Substitutions in a nanobody directed at an ACT domain-containing protein

The target was an ACT domain-containing protein from Nocardioidaceae, or possibly one domain of it, with the sequence: MKLARYPETLAVVKLPPGAEVPAWAESSSIFSVTATATETSVVCAARSVPKKSVHQRPFTAFEVEGPLNFSLTGVLAQLLAPLAEAEISVFTLSTFDTDWILVPGDAADRAEEEWRRSGHTVEPATTTGADKK

The starting nanobody, numbered sequentially along its chain, was: QVQLVESGGGLAKPGGSLRLSCVATGTLSNIYIMGWYRQAPGKDRELVAEIRSRGFRSYADSVKGRFTISRDDAKNAVYLQMSDLKSEDTAVYYCNIIDAEGEGILFLLKVYWGQGTRVTVSS

The two are predicted to dock like this:
Amino acid sequence: MKLARYPETLAVVKLPPGAEVPAWAESSSIFSVTATATETSVVCAARSVPKKSVHQRPFTAFEVEGPLNFSLTGVLAQLLAPLAEAEISVFTLSTFDTDWILVPGDAADRAEEEWRRSGHTVEPATTTGADKK
Amino acid sequence: QVQLVESGGGLAKPGGSLRLSCVATGTLSNIYIMGWYRQAPGKDRELVAEIRSRGFRSYADSVKGRFTISRDDAKNAVYLQMSDLKSEDTAVYYCNIIDAEGEGILFLLKVYWGQGTRVTVSS
Repeated sequence: MKLARYPETLAVVKLPPGAEVPAWAESSSIFSVTATATETSVVCAARSVPKKSVHQRPFTAFEVEGPLNFSLTGVLAQLLAPLAEAEISVFTLSTFDTDWILVPGDAADRAEEEWRRSGHTVEPATTTGADKK
Repeated sequence: QVQLVESGGGLAKPGGSLRLSCVATGTLSNIYIMGWYRQAPGKDRELVAEIRSRGFRSYADSVKGRFTISRDDAKNAVYLQMSDLKSEDTAVYYCNIIDAEGEGILFLLKVYWGQGTRVTVSS
């Protein structure tokens, strides 16, 4: 499998159910809003998240190169098992075409190494705009 | 201690059917992914099918349209219905579970394997 590593530092923010997306929420890689009956969960760039908000950070995002439905057998377990063996915590997101795997920022280099040892390819994401590091 | 117990393997003729079962016992937090792998003699273990906690299913190309995976979360069980069996399906089949343990949005994943159940397809 091939993964793209994004340099942007991300946060996951918890908002009340029915909350509007805050004006400060932005991202140059993945931006996700999940609205449920009990919460609004936002994945966005960490740099803009207010300190007093309910959130967790930092995260590094890896995109599984897709689309999985057209080119590859869905093999999420094969990507997650190396991280489980290395005791690296994860947060996953699924889009129409692919999966995204977020790991703690301080585990990102270890995650990359474990995937390569398992025969996967990890490369920097192609430029999609100006990234801040 | 988590244990996975497979059953339902055995001898089948080409074109036949088998149903594999795997039941997990012990303390599990939140079973994220359940799956079946197989290993033929002298070959690497390969994914056959997986099913996520929300029911999304994935299959190896070699088994699409012939095999069906399902799960029963109340029993911590995963099943593989195998139809139109071919000699190439001869292997030891292993149950696999990825359990998600954690607080908040991050999970520490734990991987468990069964001991395997043998499937032989021959005329």

All structures and outcomes described here were computational predictions, and none was tested by experiment.

The first candidate indicated that, were the binder to take on R52P, the result would be a predicted loss of binding. In the starting design, Arg52 of CDR2 lay against target Leu76 and formed a salt bridge with target Asp99. With proline there, the binder could not be placed on the target with confidence. Proline has neither the reach nor the charge of arginine and also restricts the backbone, any of which could have contributed. The starting design remained the baseline.

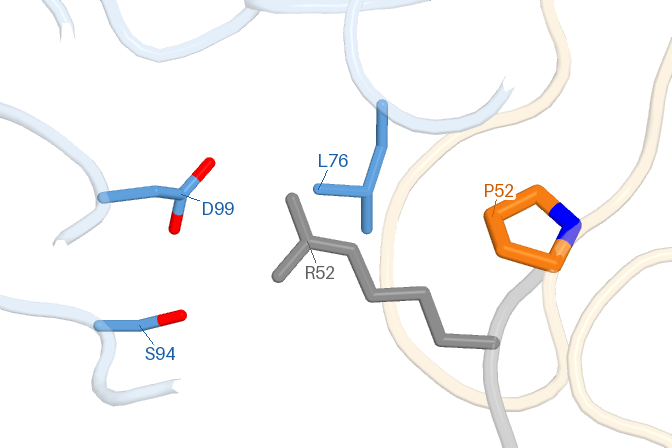
The R52P substitution, with the old side chain in gray, the new one in orange, and target Leu76, Ser94 and Asp99 in blue. Throughout, dashed lines are the polar contacts of just the one model drawn; the text counts only contacts that most of the models share.

Versus the baseline, the L109S variant was predicted to be the weaker binder. Leu109 of CDR3 had rested on a nonpolar patch formed by Leu80 and Ala84 of a target helix and Val90 of a target strand. The variant gave no reliable arrangement of the complex, plausibly because a small, polar serine could not cover that patch.

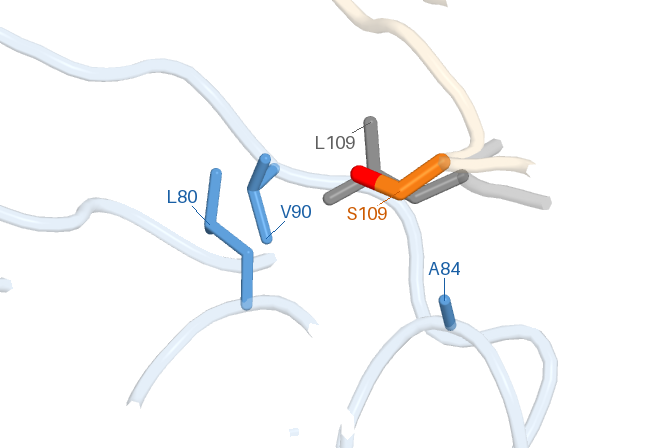
The L109S substitution beside target Leu80, Ala84 and Val90.

As for L106G, the binder ended up binding far worse in the prediction. Leu106, also in CDR3, had packed against target Phe59, Ser89, Val90, Phe91 and Pro104, and without it no dependable binding mode emerged. Glycine presumably left this largely hydrophobic surface bare while making the loop more flexible.

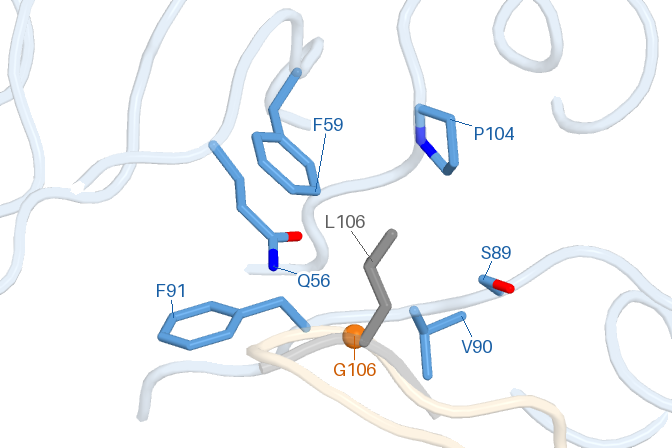
The L106G substitution with target Phe59, Ser89, Val90, Phe91 and Pro104.

Had the binder taken on Y32R, the expected result would have been a large loss of binding. Tyr32 of CDR1 had played two roles, packing against target Leu76 and Leu80 and hydrogen bonding to target Thr92. The position of the arginine variant on the target was uncertain. Arginine can donate hydrogen bonds, but its charged group was probably a poor replacement for an aromatic ring beside leucines.

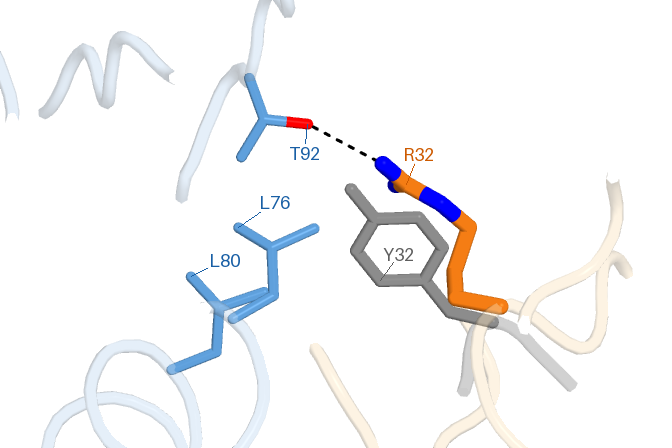
The Y32R substitution near target Leu76, Leu80 and Thr92.

Against the baseline, the V111I variant was computed to be about as good a binder. Val111 of CDR3 had touched Ala81 on the target helix, and the larger isoleucine also reached target Ala84. The added contact brought no evident benefit, and valine was retained.

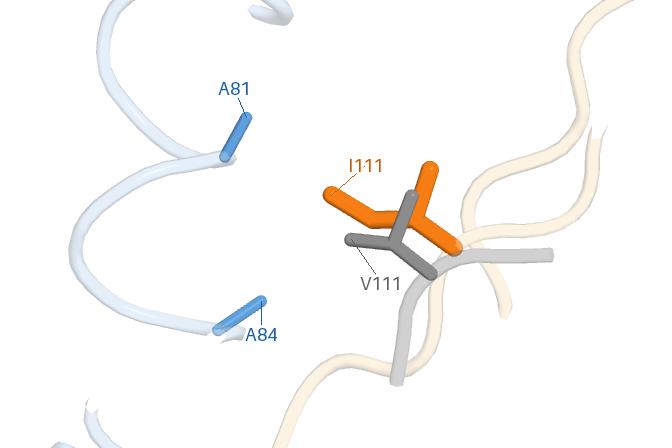
The V111I substitution alongside target Ala81 and Ala84.

With L108Q, the binder ended up with weaker predicted binding. Leu108 of CDR3 had leaned on Glu87 in a target loop. Glutamine might seem a natural neighbor for an acidic residue, yet the variant could not be positioned reliably. Leucine may have been using the nonpolar stem of the glutamate or supporting the shape of CDR3, but the contacts did not settle the cause.

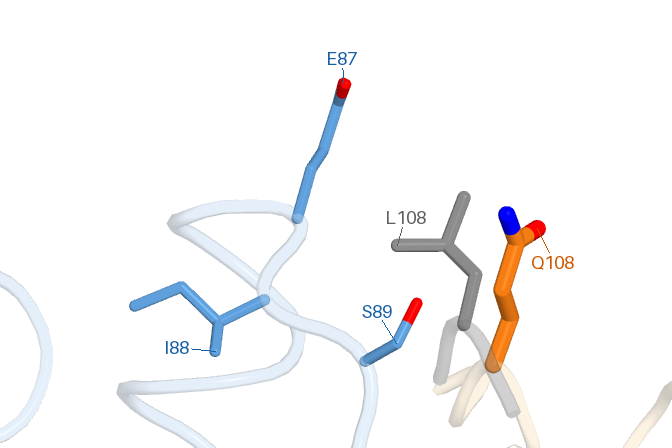
The L108Q substitution next to target Glu87, Ile88 and Ser89.

Were the binder to take on R57T and F107Q together, the modelled result would be an improvement in binding. At position 57 in CDR2, neither arginine nor threonine made a persistent contact with the target. In CDR3, Gln107 kept the hydrogen bond that Phe107 had made from its own backbone to the backbone of target Val90. The contacts therefore did not explain the gain, and neither substitution could be credited alone. Both were carried into the new baseline.

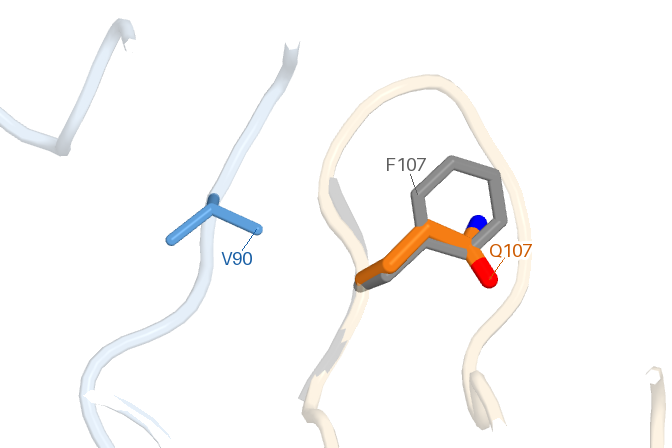
The F107Q substitution with target Val90.

Versus this new baseline, the I33D variant was predicted to be much the weaker binder. Ile33 of CDR1 had sat against Leu76 and Ala77 of the target helix, and its replacement left no well-defined complex. Burying a carboxylate against these nonpolar residues would likely have cost it its hydration without supplying a charged partner.

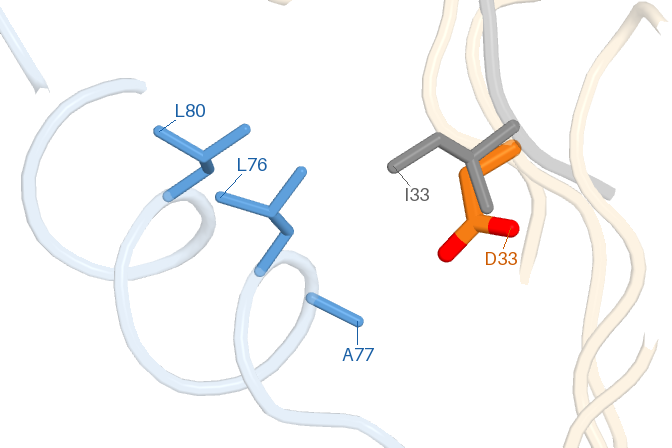
The I33D substitution beside target Leu76, Ala77 and Leu80.

As for I105V combined with L109W, the binder ended up with far poorer computed binding. In CDR3, Ile105 had contacted target Val12, Gln56 and Phe59, while Leu109 had covered target Leu80, Ala84 and Val90. No trustworthy placement was obtained for this candidate. Both new residues were hydrophobic, which suggested a problem of fit: valine may have been too short, tryptophan too bulky, or both.

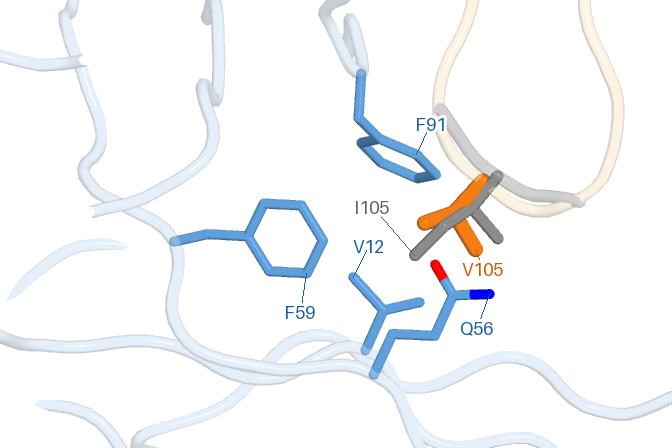
The I105V substitution with target Val12, Gln56, Phe59 and Phe91.

Were the binder to adopt S58G, the predicted result would be stronger binding. Ser58 of CDR2 had packed against target Thr73, whereas glycine only grazed target Thr73 and Gly74. The gain thus came without firmer contact at this position. Removing the side chain may have eased a close approach to the helix or freed the binder's backbone. The substitution joined the baseline.

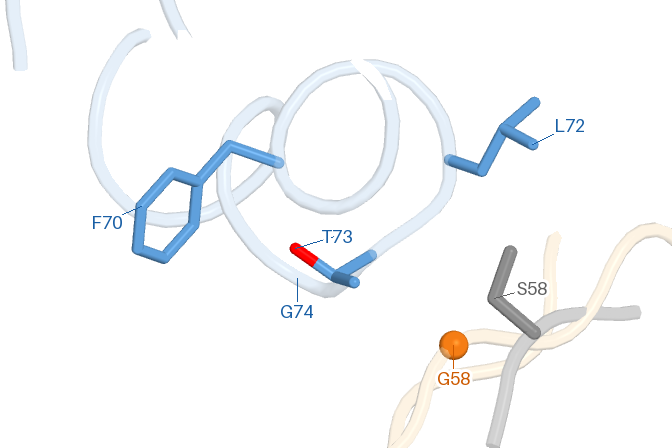
The S58G substitution near target Phe70, Leu72, Thr73 and Gly74.

Compared with that baseline, the I33V variant was modelled as the weaker binder. Where Ile33 had engaged target Leu76 and Ala77, valine lost the former and only brushed the latter. Binder Tyr32 gained packing against target Thr92, but this did not compensate. Taken with the aspartate result, this suggested that position 33 needed reach as well as hydrophobicity.

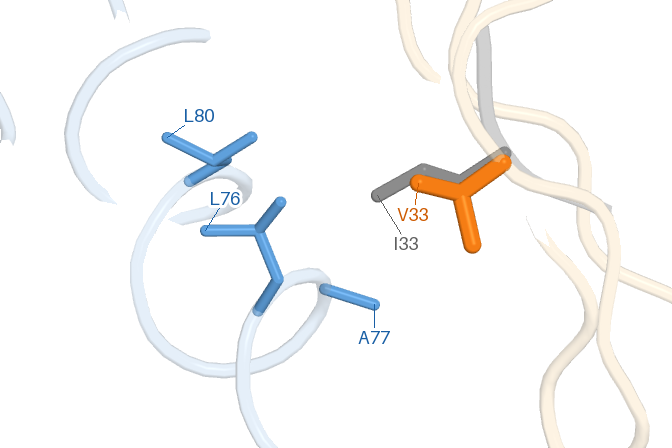
The I33V substitution facing target Leu76, Ala77 and Leu80.

As for Q107S, the binder was predicted to bind about as well as before. Serine preserved the main-chain hydrogen bond with target Val90, as glutamine and phenylalanine had. Such a bond uses no side-chain atoms, which probably explained its survival with such different residues. The baseline kept Gln107.

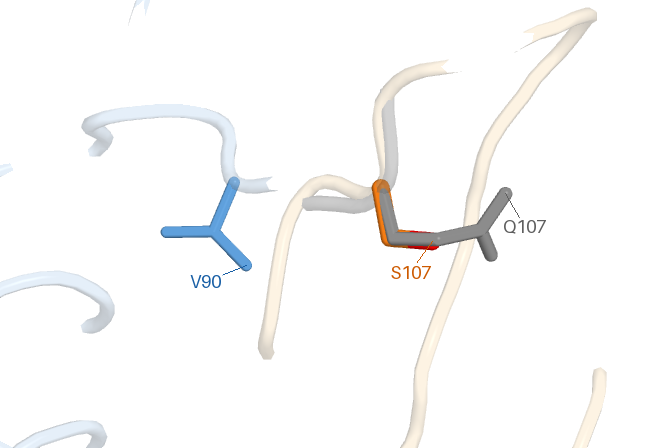
The Q107S substitution next to target Val90.

Had the binder taken on both L106I and L108P, the computed result would have been a large loss of binding. In the baseline, Leu106 met target Phe59, Ser89, Val90 and Pro104, and Leu108 met target Glu87. The candidate had no clear orientation on the target. Isoleucine branches closer to the backbone than leucine, and proline removes a backbone hydrogen-bond donor and limits rotation. Either could have distorted CDR3 around the bond from binder Gln107 to target Val90, and their effects could not be separated.

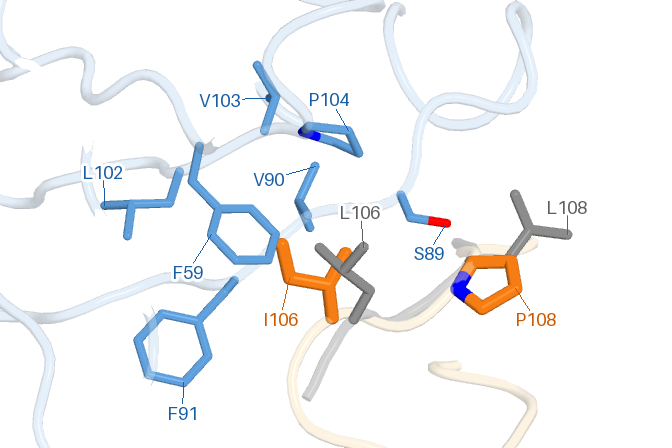
The L106I and L108P substitutions with target Phe59, Ser89, Val90, Phe91 and Pro104.

Versus the baseline, the L106N variant was expected to be a far weaker binder. Asparagine formed a hydrogen bond with target Gln56 but gave up the leucine's packing against target Phe59, Ser89, Val90 and Pro104. Binder Leu108 also picked up a contact with target Ser89. As with glycine, the likely cause was the loss of hydrophobic packing, for which the new interactions were a poor exchange.

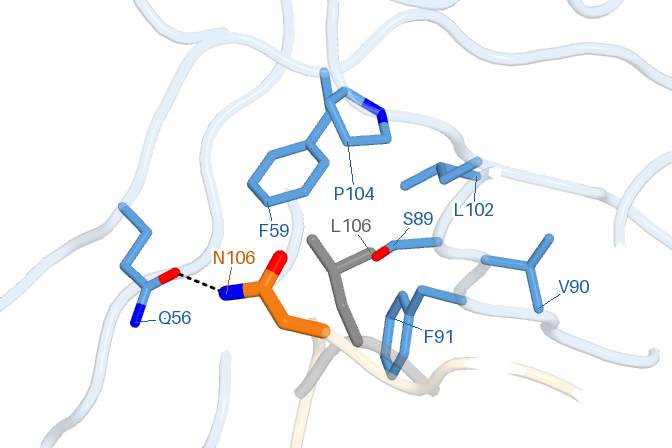
The L106N substitution among target Gln56, Phe59, Ser89, Val90 and Pro104.

With R52I, the binder ended up binding worse in the model. Arg52 had packed against target Leu76, hydrogen bonded to target Ser94 and paired with target Asp99, whereas isoleucine held no lasting contact. Since isoleucine lacks proline's ring, the two losses at this position pointed to the long, charged arginine side chain itself as the useful feature.

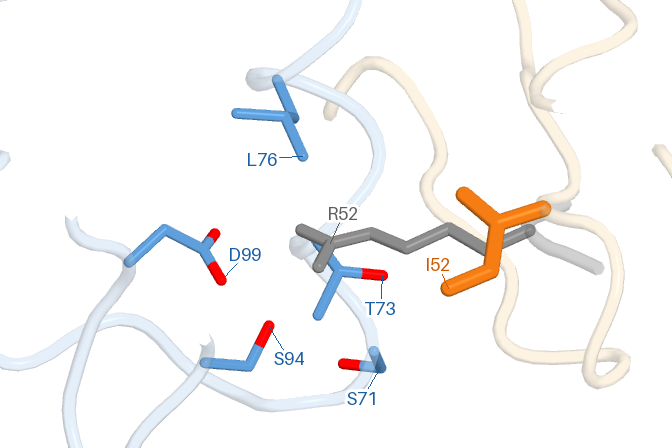
The R52I substitution near target Leu76, Ser94 and Asp99.

Were the binder to take on R54N, the expected result would be an improvement in binding. Neither arginine nor asparagine at this CDR2 position touched the target consistently, so the contacts offered no explanation. An indirect effect on loop conformation or charge was possible. The substitution was carried forward.

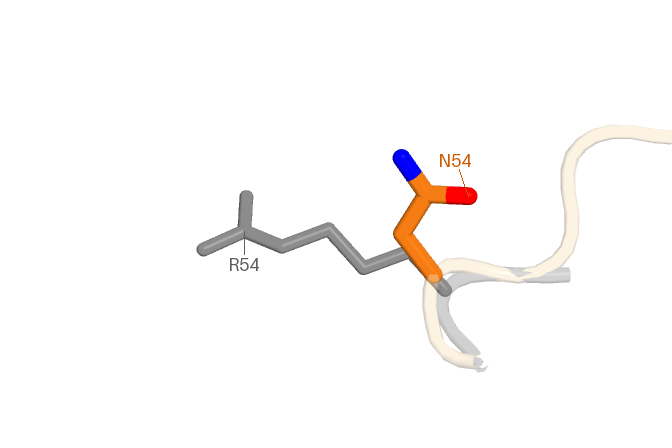
The R54N substitution, with no target residue close enough to be drawn.

Against the updated baseline, the I105P variant was predicted to be a roughly equal binder. Ile105 had contacted target Val12, Gln56, Phe59 and Phe91, and proline retained all but Phe59. Its nonpolar ring apparently covered enough of these strand residues and suited the local shape of CDR3. With no clear gain, isoleucine stayed.

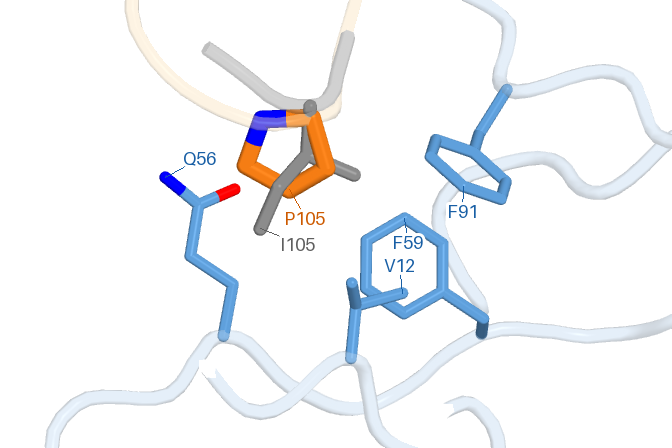
The I105P substitution beside target Val12, Gln56, Phe59 and Phe91.

The best design overall therefore carried R54N, R57T, S58G and F107Q, and its sequence was: QVQLVESGGGLAKPGGSLRLSCVATGTLSNIYIMGWYRQAPGKDRELVAEIRSNGFTGYADSVKGRFTISRDDAKNAVYLQMSDLKSEDTAVYYCNIIDAEGEGILQLLKVYWGQGTRVTVSS

It was predicted to bind far better than the starting nanobody, although its interface was modelled with only moderate confidence.

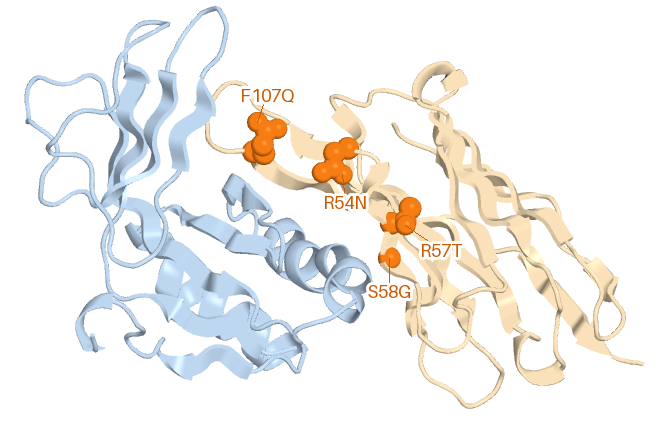
The whole final complex, with the target in pale blue, the binder in pale orange, and the side chains that differ from the start as orange spheres.

Taken together, the predictions favored a binder that covered the target's nonpolar helix and strand surfaces with well-fitted side chains. In CDR1, they favored an aromatic, hydrogen-bonding Tyr32 against target Leu76, Leu80 and Thr92, and the full reach of Ile33 against target Leu76 and Ala77. In CDR3, they favored leucines at 106, by target Phe59 and Val90, at 108, by target Glu87, and at 109, between helix and strand. Polar anchoring came from the long, cationic Arg52 at target Ser94 and Asp99, and from the backbone of binder residue 107 at target Val90. Binder Tyr37, Leu47, Glu50 and Ile98 also met the target helix in the final model, but were never varied.

The predictions tolerated proline at binder position 105, serine at 107 and isoleucine at 111. They favored Asn54, Gly58 and the pairing of Thr57 with Gln107, all at positions where the side chain ended up making little or no contact with the target. They disfavored charge at 32 or 33, shortening Ile33, exchanging the three CDR3 leucines for small or polar residues, and removing Arg52. The paired substitutions I105V with L109W and L106I with L108P were also disfavored, suggesting that on this target a side chain needed a suitable shape as well as nonpolar character.